Researcher: The target is L-2-amino-thiazoline-4-carboxylic acid hydrolase from Oscillospiraceae.

Target sequence: MGGSKNFHNGAGGTYDCIAIMSYYAVCRDVVSFRKIEEIEENLILPAFRRLRFVDINKPFWRKLMYRAFQNAEKQCAKWHDYEMHVAPYDKDKPIYYEFTACPAAEFAIKHGLTDIMPALCNVDFASMELLNARLVRKTTCSNGCKCDYSICGDRDDYLKEQPEYVDKAGFRRNT

Starting minibinder: MEELVKEAIKIAKKIDDKELEELLKKGSPNVYKLYKMVINDENYLKYSEEEKKEIRDRIKPVFILFLLIKKAEQ

Modeller: All the structures and changes in binding discussed here are predictions, not measurements.

Researcher: With the starting design as our template, is the I69->V variant predicted to be the better binder?

Modeller: No, it is predicted to be comparable. The mutation shortens a hydrophobic side chain in the binder's fifth helix. Neither version docks with confidence, so there are no reliable contacts to compare.

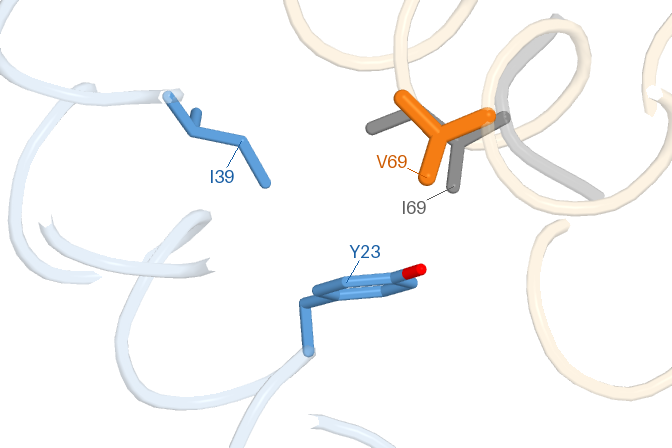
I69->V beside target Y23 and I39, with the old side chain gray, the new one orange and target residues blue. Each close-up shows one of several predicted models, with close polar atoms joined by dashes; the discussion ignores those that don't recur across predictions.

Researcher: Does V5->T disrupt association with the target?

Modeller: No, predicted association is essentially unaffected. Threonine resembles valine in shape but carries a hydroxyl. Here, in the first helix, it rests against target N42, whereas the template has no dependable placement. The template stays.

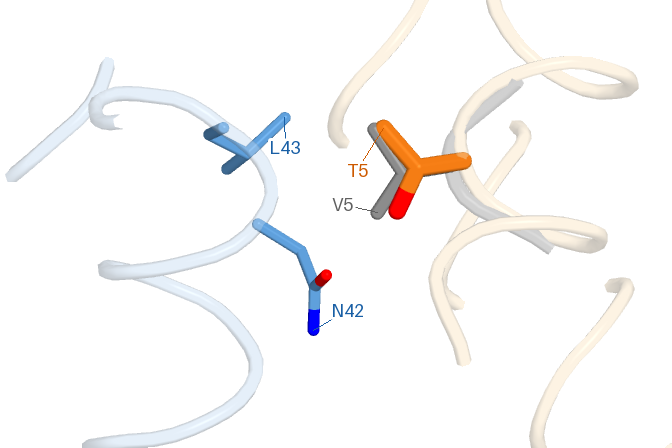
V5->T with target N42 and L43.

Researcher: Does L34->Y with Y44->M raise, lower or preserve binding?

Modeller: The pair is predicted to preserve it. The third helix gains an aromatic ring and the fourth loses one, but the docking remains uncertain and neither mutation is kept.

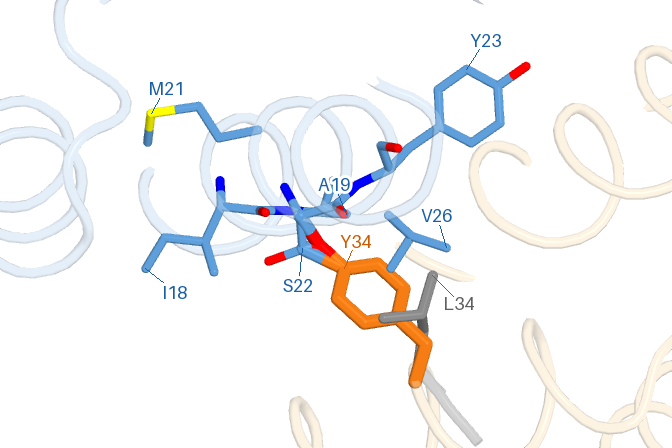
L34->Y near target A19, S22, Y23 and V26.

Researcher: Would M1->I with E51->D make the binder better?

Modeller: Probably not; it looks worse in the prediction. The N-terminal residue becomes branched, and an acidic side chain in the fifth helix gets shorter. With neither design reliably placed, contacts cannot explain the decline.

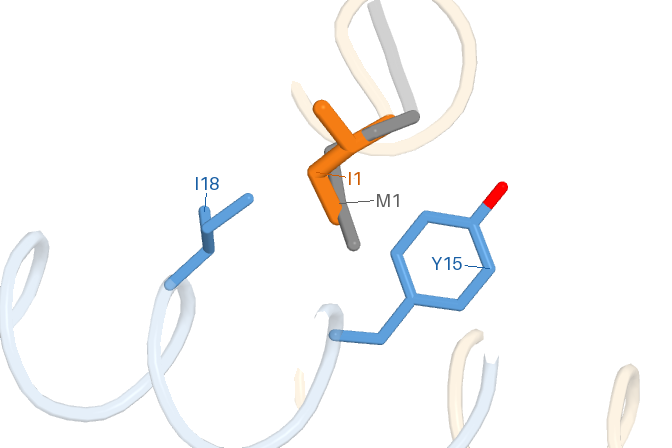
M1->I near target Y15 and I18, with the old binder laid onto the new pose.

Researcher: Is E54->V with I59->L predicted to bind better?

Modeller: No, the prediction is about level. These mutations remove a charge and reshape a hydrophobic side chain, both in the fifth helix. The binder's position stays unresolved, and we keep the starting template.

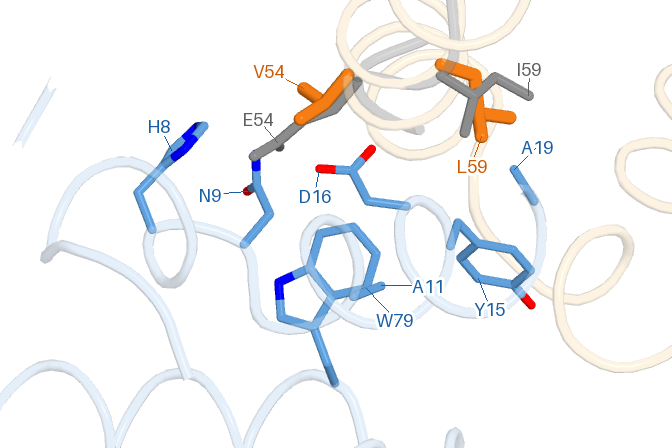
E54->V and I59->L near target Y15, D16, A19 and W79.

Researcher: Does N30->E with R58->K disrupt association?

Modeller: No, association is predicted to be promoted, and this becomes the template. The binder now has a defined placement. Its K58, in the fifth helix, hydrogen bonds to the backbone of target A11, a loop residue, while E30 in the third helix makes no lasting contact. The lysine's amino group may help position the binder, but the mutations arrive together, so neither can take the credit.

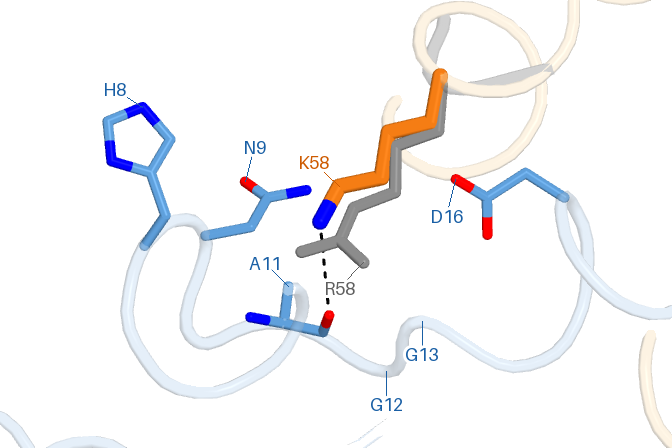
R58->K with target A11, G12, G13 and D16.

Researcher: What does Y44->F with E73->F do to binding?

Modeller: It lowers predicted binding. In the template, binder Y44 lies against target Y15 and forms a backbone hydrogen bond with it, while binder E73 only grazes target K35. The variant drops a hydroxyl and replaces an acid near that lysine with a hydrophobic ring. Either might contribute, but the docking becomes too uncertain to tell.

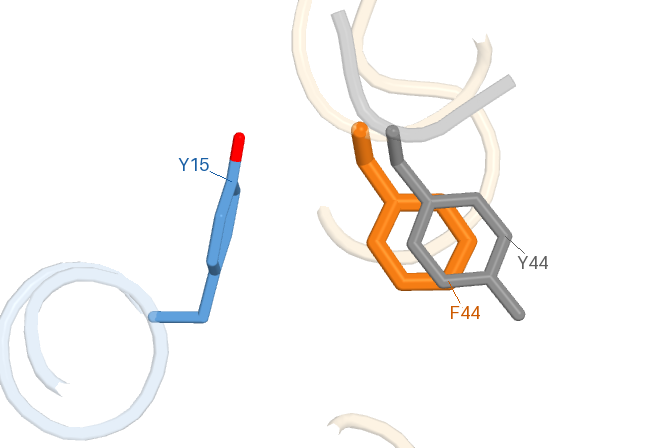
Y44->F with target Y15.

Researcher: Would V5->S with Y47->Q improve the binder?

Modeller: Probably not; the modelled result is worse. Binder V5 sits against target N42. Binder Y47, in a loop, contacts target Y15 and W79 and hydrogen bonds to the W79 backbone. Both replacements are smaller and more polar, and the binder loses its defined placement, perhaps because they offer less nonpolar surface.

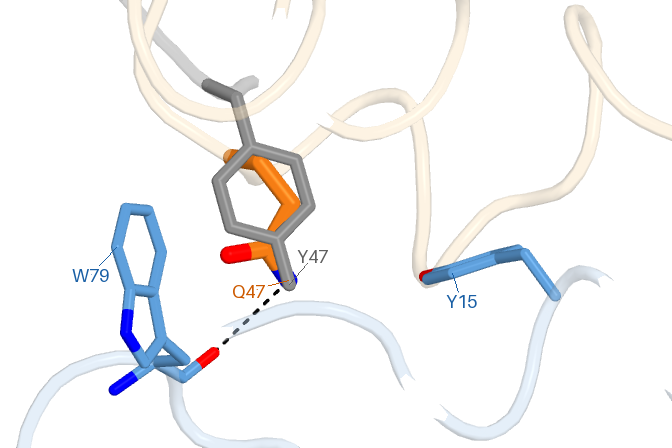
Y47->Q with target Y15 and W79.

Researcher: Is M1->L with Y44->F predicted to be the better binder?

Modeller: No, it is predicted to be far worse. The template's M1 lies along target E38, I39 and N42, and its Y44 meets target Y15, but the variant has no trustworthy docking. Both variants carrying F44 do poorly, which casts suspicion on losing the hydroxyl, though each includes another mutation.

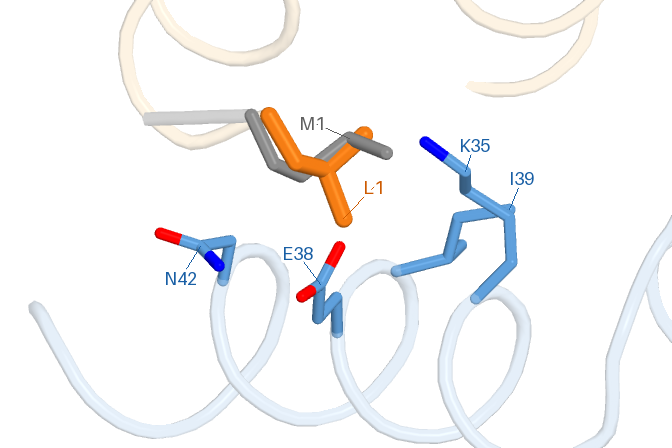
M1->L near target K35, E38, I39 and N42, with the variant laid onto the earlier design's pose.

Researcher: Does M1->I with L34->Y disrupt association?

Modeller: No, the prediction has association improving, and both mutations enter the template. Binder I1 keeps methionine's contacts with target I39 and N42, and exchanges E38 for K35. Binder Y34 keeps leucine's contacts with target S22 and V26, and exchanges Y23 for A25.

The wider interface shifts too. Binder M37 reaches target H111, binder V38 meets target I18, and binder N43 hydrogen bonds to target E106. Meanwhile, binder Y47 leaves target Y15, and binder E54 and I55 leave target W79. Each mutation appeared earlier without benefit, so the partner mutation or the template seems to matter.

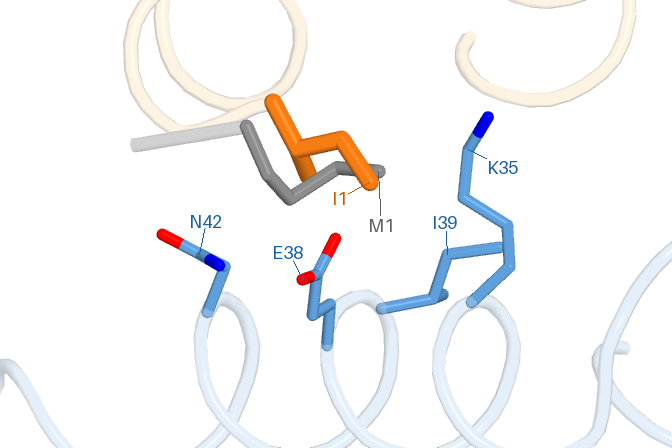
M1->I with target K35, E38, I39 and N42.

Researcher: Does Y34->A raise, lower or preserve binding?

Modeller: It raises predicted binding by a large margin, and A34 is carried forward. Tyrosine spans target S22, A25 and V26. Alanine contacts just S22, with which it also forms a backbone hydrogen bond. Nearby, binder E30 now meets target C27 and binder V31 meets target Y23. Farther off, binder I1 trades target K35 and I39 for E38, and binder N43 loses its bond to target E106.

This single mutation suggests that a small side chain lets the third helix settle closer to the target's helix. The previous gain may have come despite the tyrosine.

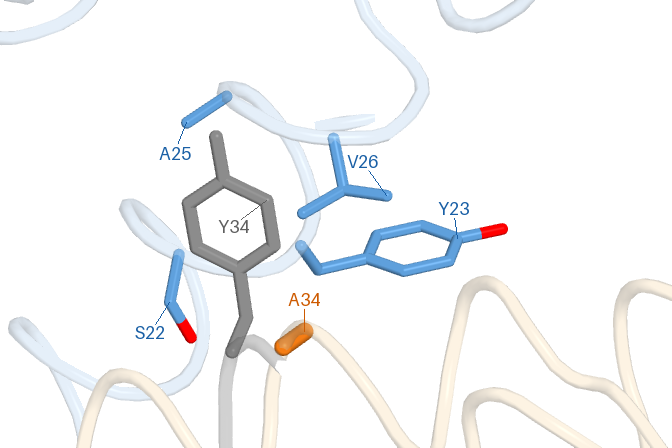
Y34->A with target S22, Y23, A25 and V26.

Researcher: Would E2->H make the binder better?

Modeller: Probably not; predicted binding looks unchanged. In the first helix, glutamate only brushes target N42, and histidine brushes N42 and P46. Binder E54 also loses contact with target W79. Position 2 seems too peripheral for this swap to matter, and the template stands.

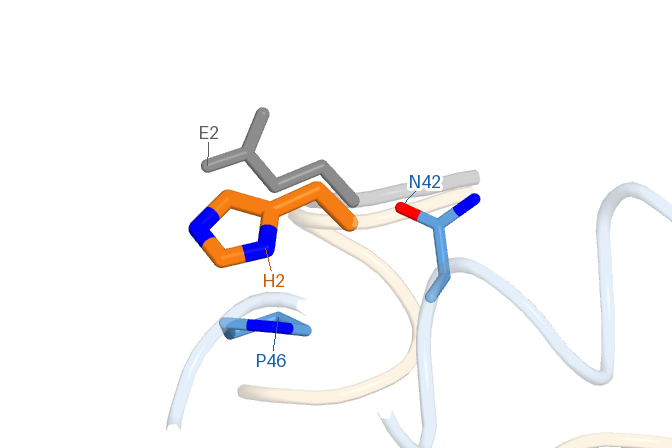
E2->H with target N42 and P46.

Researcher: Is the E54->R variant predicted to bind better?

Modeller: No, it is predicted to be similar, so E54 stays. Both long side chains lie against target W79, and arginine adds a hydrogen bond to the target's A11 backbone. Binder D41 gains a hydrogen bond to target H111, and binder Y47 gains one to the target's H80 backbone, but binder Y44 loses its backbone bond to target Y15. Either charge appears acceptable here, and new hydrogen bonds need not bring a net gain.

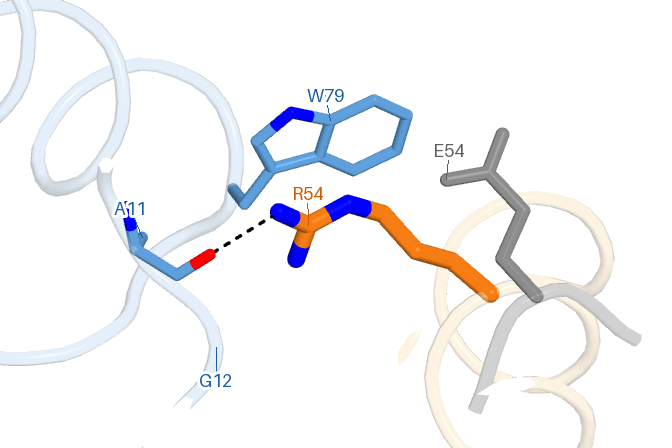
E54->R with target A11, G12 and W79.

Researcher: Does V5->N with Y47->L disrupt association?

Modeller: Yes, it is predicted to be severely disrupted. Valine contacts target N42 and L43, while the polar asparagine keeps only N42. Tyrosine lies against target W79 and bonds to its backbone, while leucine merely skims target Y15. Binder L65 also leaves target L43, and binder Y44 loses its backbone bond to Y15, although binder K58 gains contact with target G12. Weakened packing at both L43 and W79 is a plausible cause, but the mutations' effects cannot be separated.

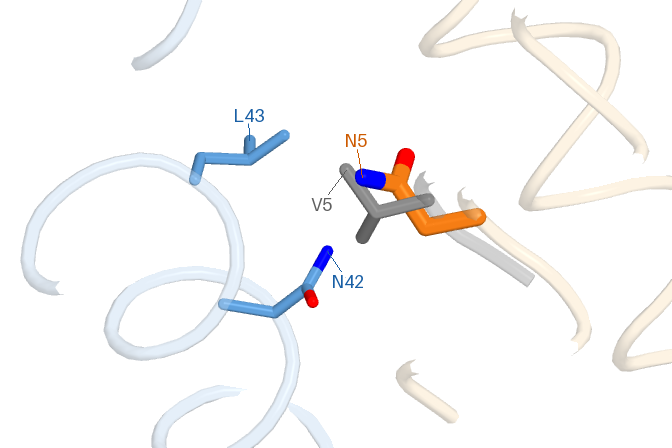
V5->N with target N42 and L43.

Researcher: What does I1->Y with F66->R do to binding?

Modeller: It lowers predicted binding sharply. Binder F66, in the fifth helix, nestles among target A19, I20, Y23 and I39. Arginine retains only Y23, adding a hydrogen bond to it, and brings a positive charge close to target K35. Binder Y1 keeps isoleucine's contact with target E38, loses N42, and touches and hydrogen bonds to K35. Putting a charge into a hydrophobic patch beside a lysine is the likelier problem, though Y1 may contribute.

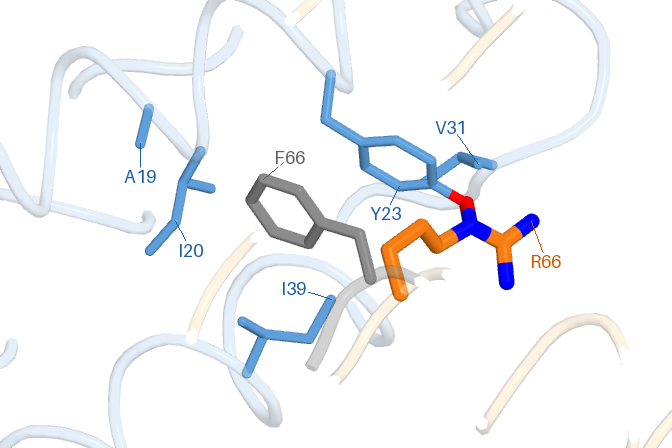
F66->R with target A19, I20, Y23, V31 and I39.

Researcher: Would E42->D make the binder better?

Modeller: Probably not; the prediction hardly moves, and E42 stays. Either acid reaches from the fourth helix to form a salt bridge with target K110, perhaps because the flexible lysine accommodates both lengths. Binder K58 also picks up contact with target G12.

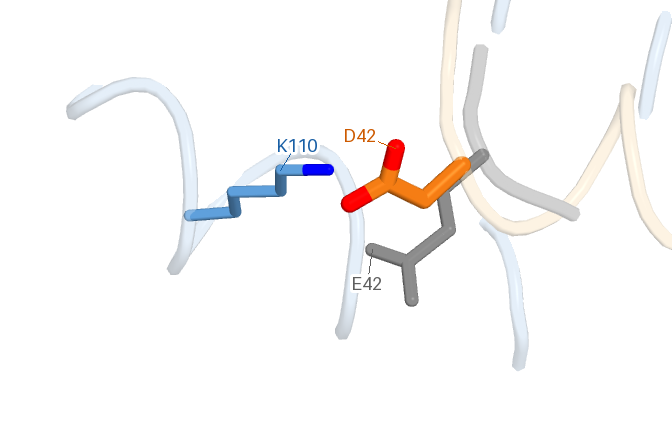
E42->D with target K110.

Researcher: Is D41->S with E51->L predicted to be the better binder?

Modeller: No, it is predicted to be comparable. In the binder's loop, serine keeps aspartate's contact with target F107 but loses its hydrogen bond to target Y15. Binder L51 rests on target W79 as glutamate does. Binder Y44 leaves Y15, while binder Y47 gains a hydrogen bond to it, binder N43 bonds to target E106, and binder V62 meets target D16. These exchanges may offset one another, and the template is unchanged.

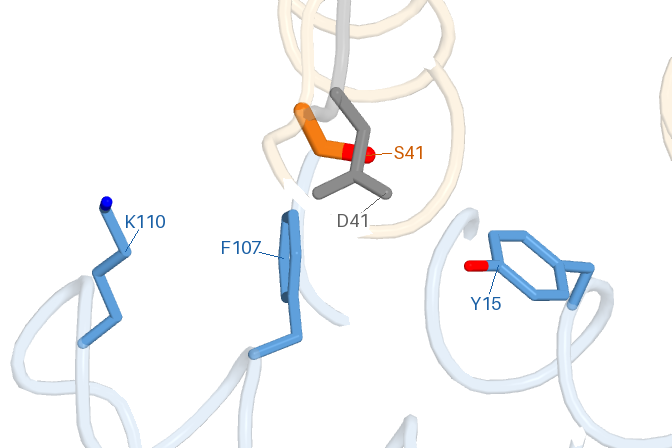
D41->S with target Y15, F107 and K110.

Researcher: Which design is best overall?

Modeller: The one carrying M1->I, N30->E, L34->A and R58->K. It is predicted to bind far better than the starting design, with a confidently modelled interface.

Final sequence: IEELVKEAIKIAKKIDDKELEELLKKGSPEVYKAYKMVINDENYLKYSEEEKKEIRDKIKPVFILFLLIKKAEQ

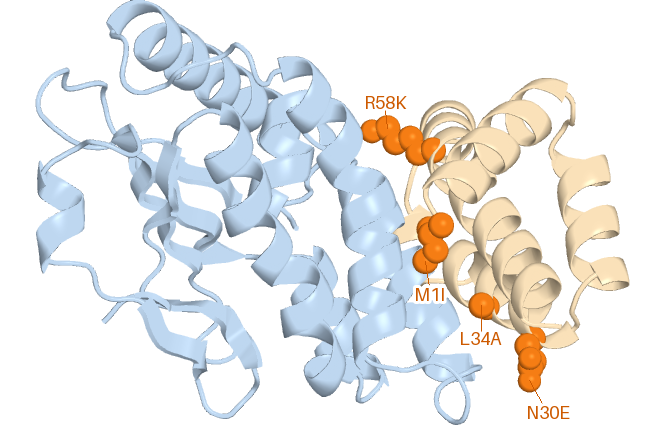
The final complex, with the target pale blue, the binder pale orange and side chains that differ from the start as orange spheres.

Researcher: What does this target want from a binder?

Modeller: The predictions favor close, largely hydrophobic packing along the target helix running from Y15 to V26. The clearest preference is for alanine over tyrosine at binder position 34, opposite target S22, with binder E30, V31, K33, M37 and V38 making contacts around it.

They also favor keeping hydrophobic binder residues across the neighboring surface: F66 among target A19, I20, Y23 and I39; I55, I59 and F63 around target Y15 and A19; and I1, V5, L65 and I69 along target E38 to L43. Binder Y44 and Y47 supply rings and hydrogen bonds at target Y15 and W79, though the evidence for keeping them comes from paired mutations.

At the edges, acidic binder residues 42 and 73 pair with target K110 and K35, and either acid serves at 42. Binder positions 2, 41, 51 and 54 tolerate the substitutions tried.

The predictions argue against a bulky ring at binder position 34. Less conclusively, they disfavor a positive charge at 66, and combining serine or asparagine at 5 with the loss of tyrosine at 47.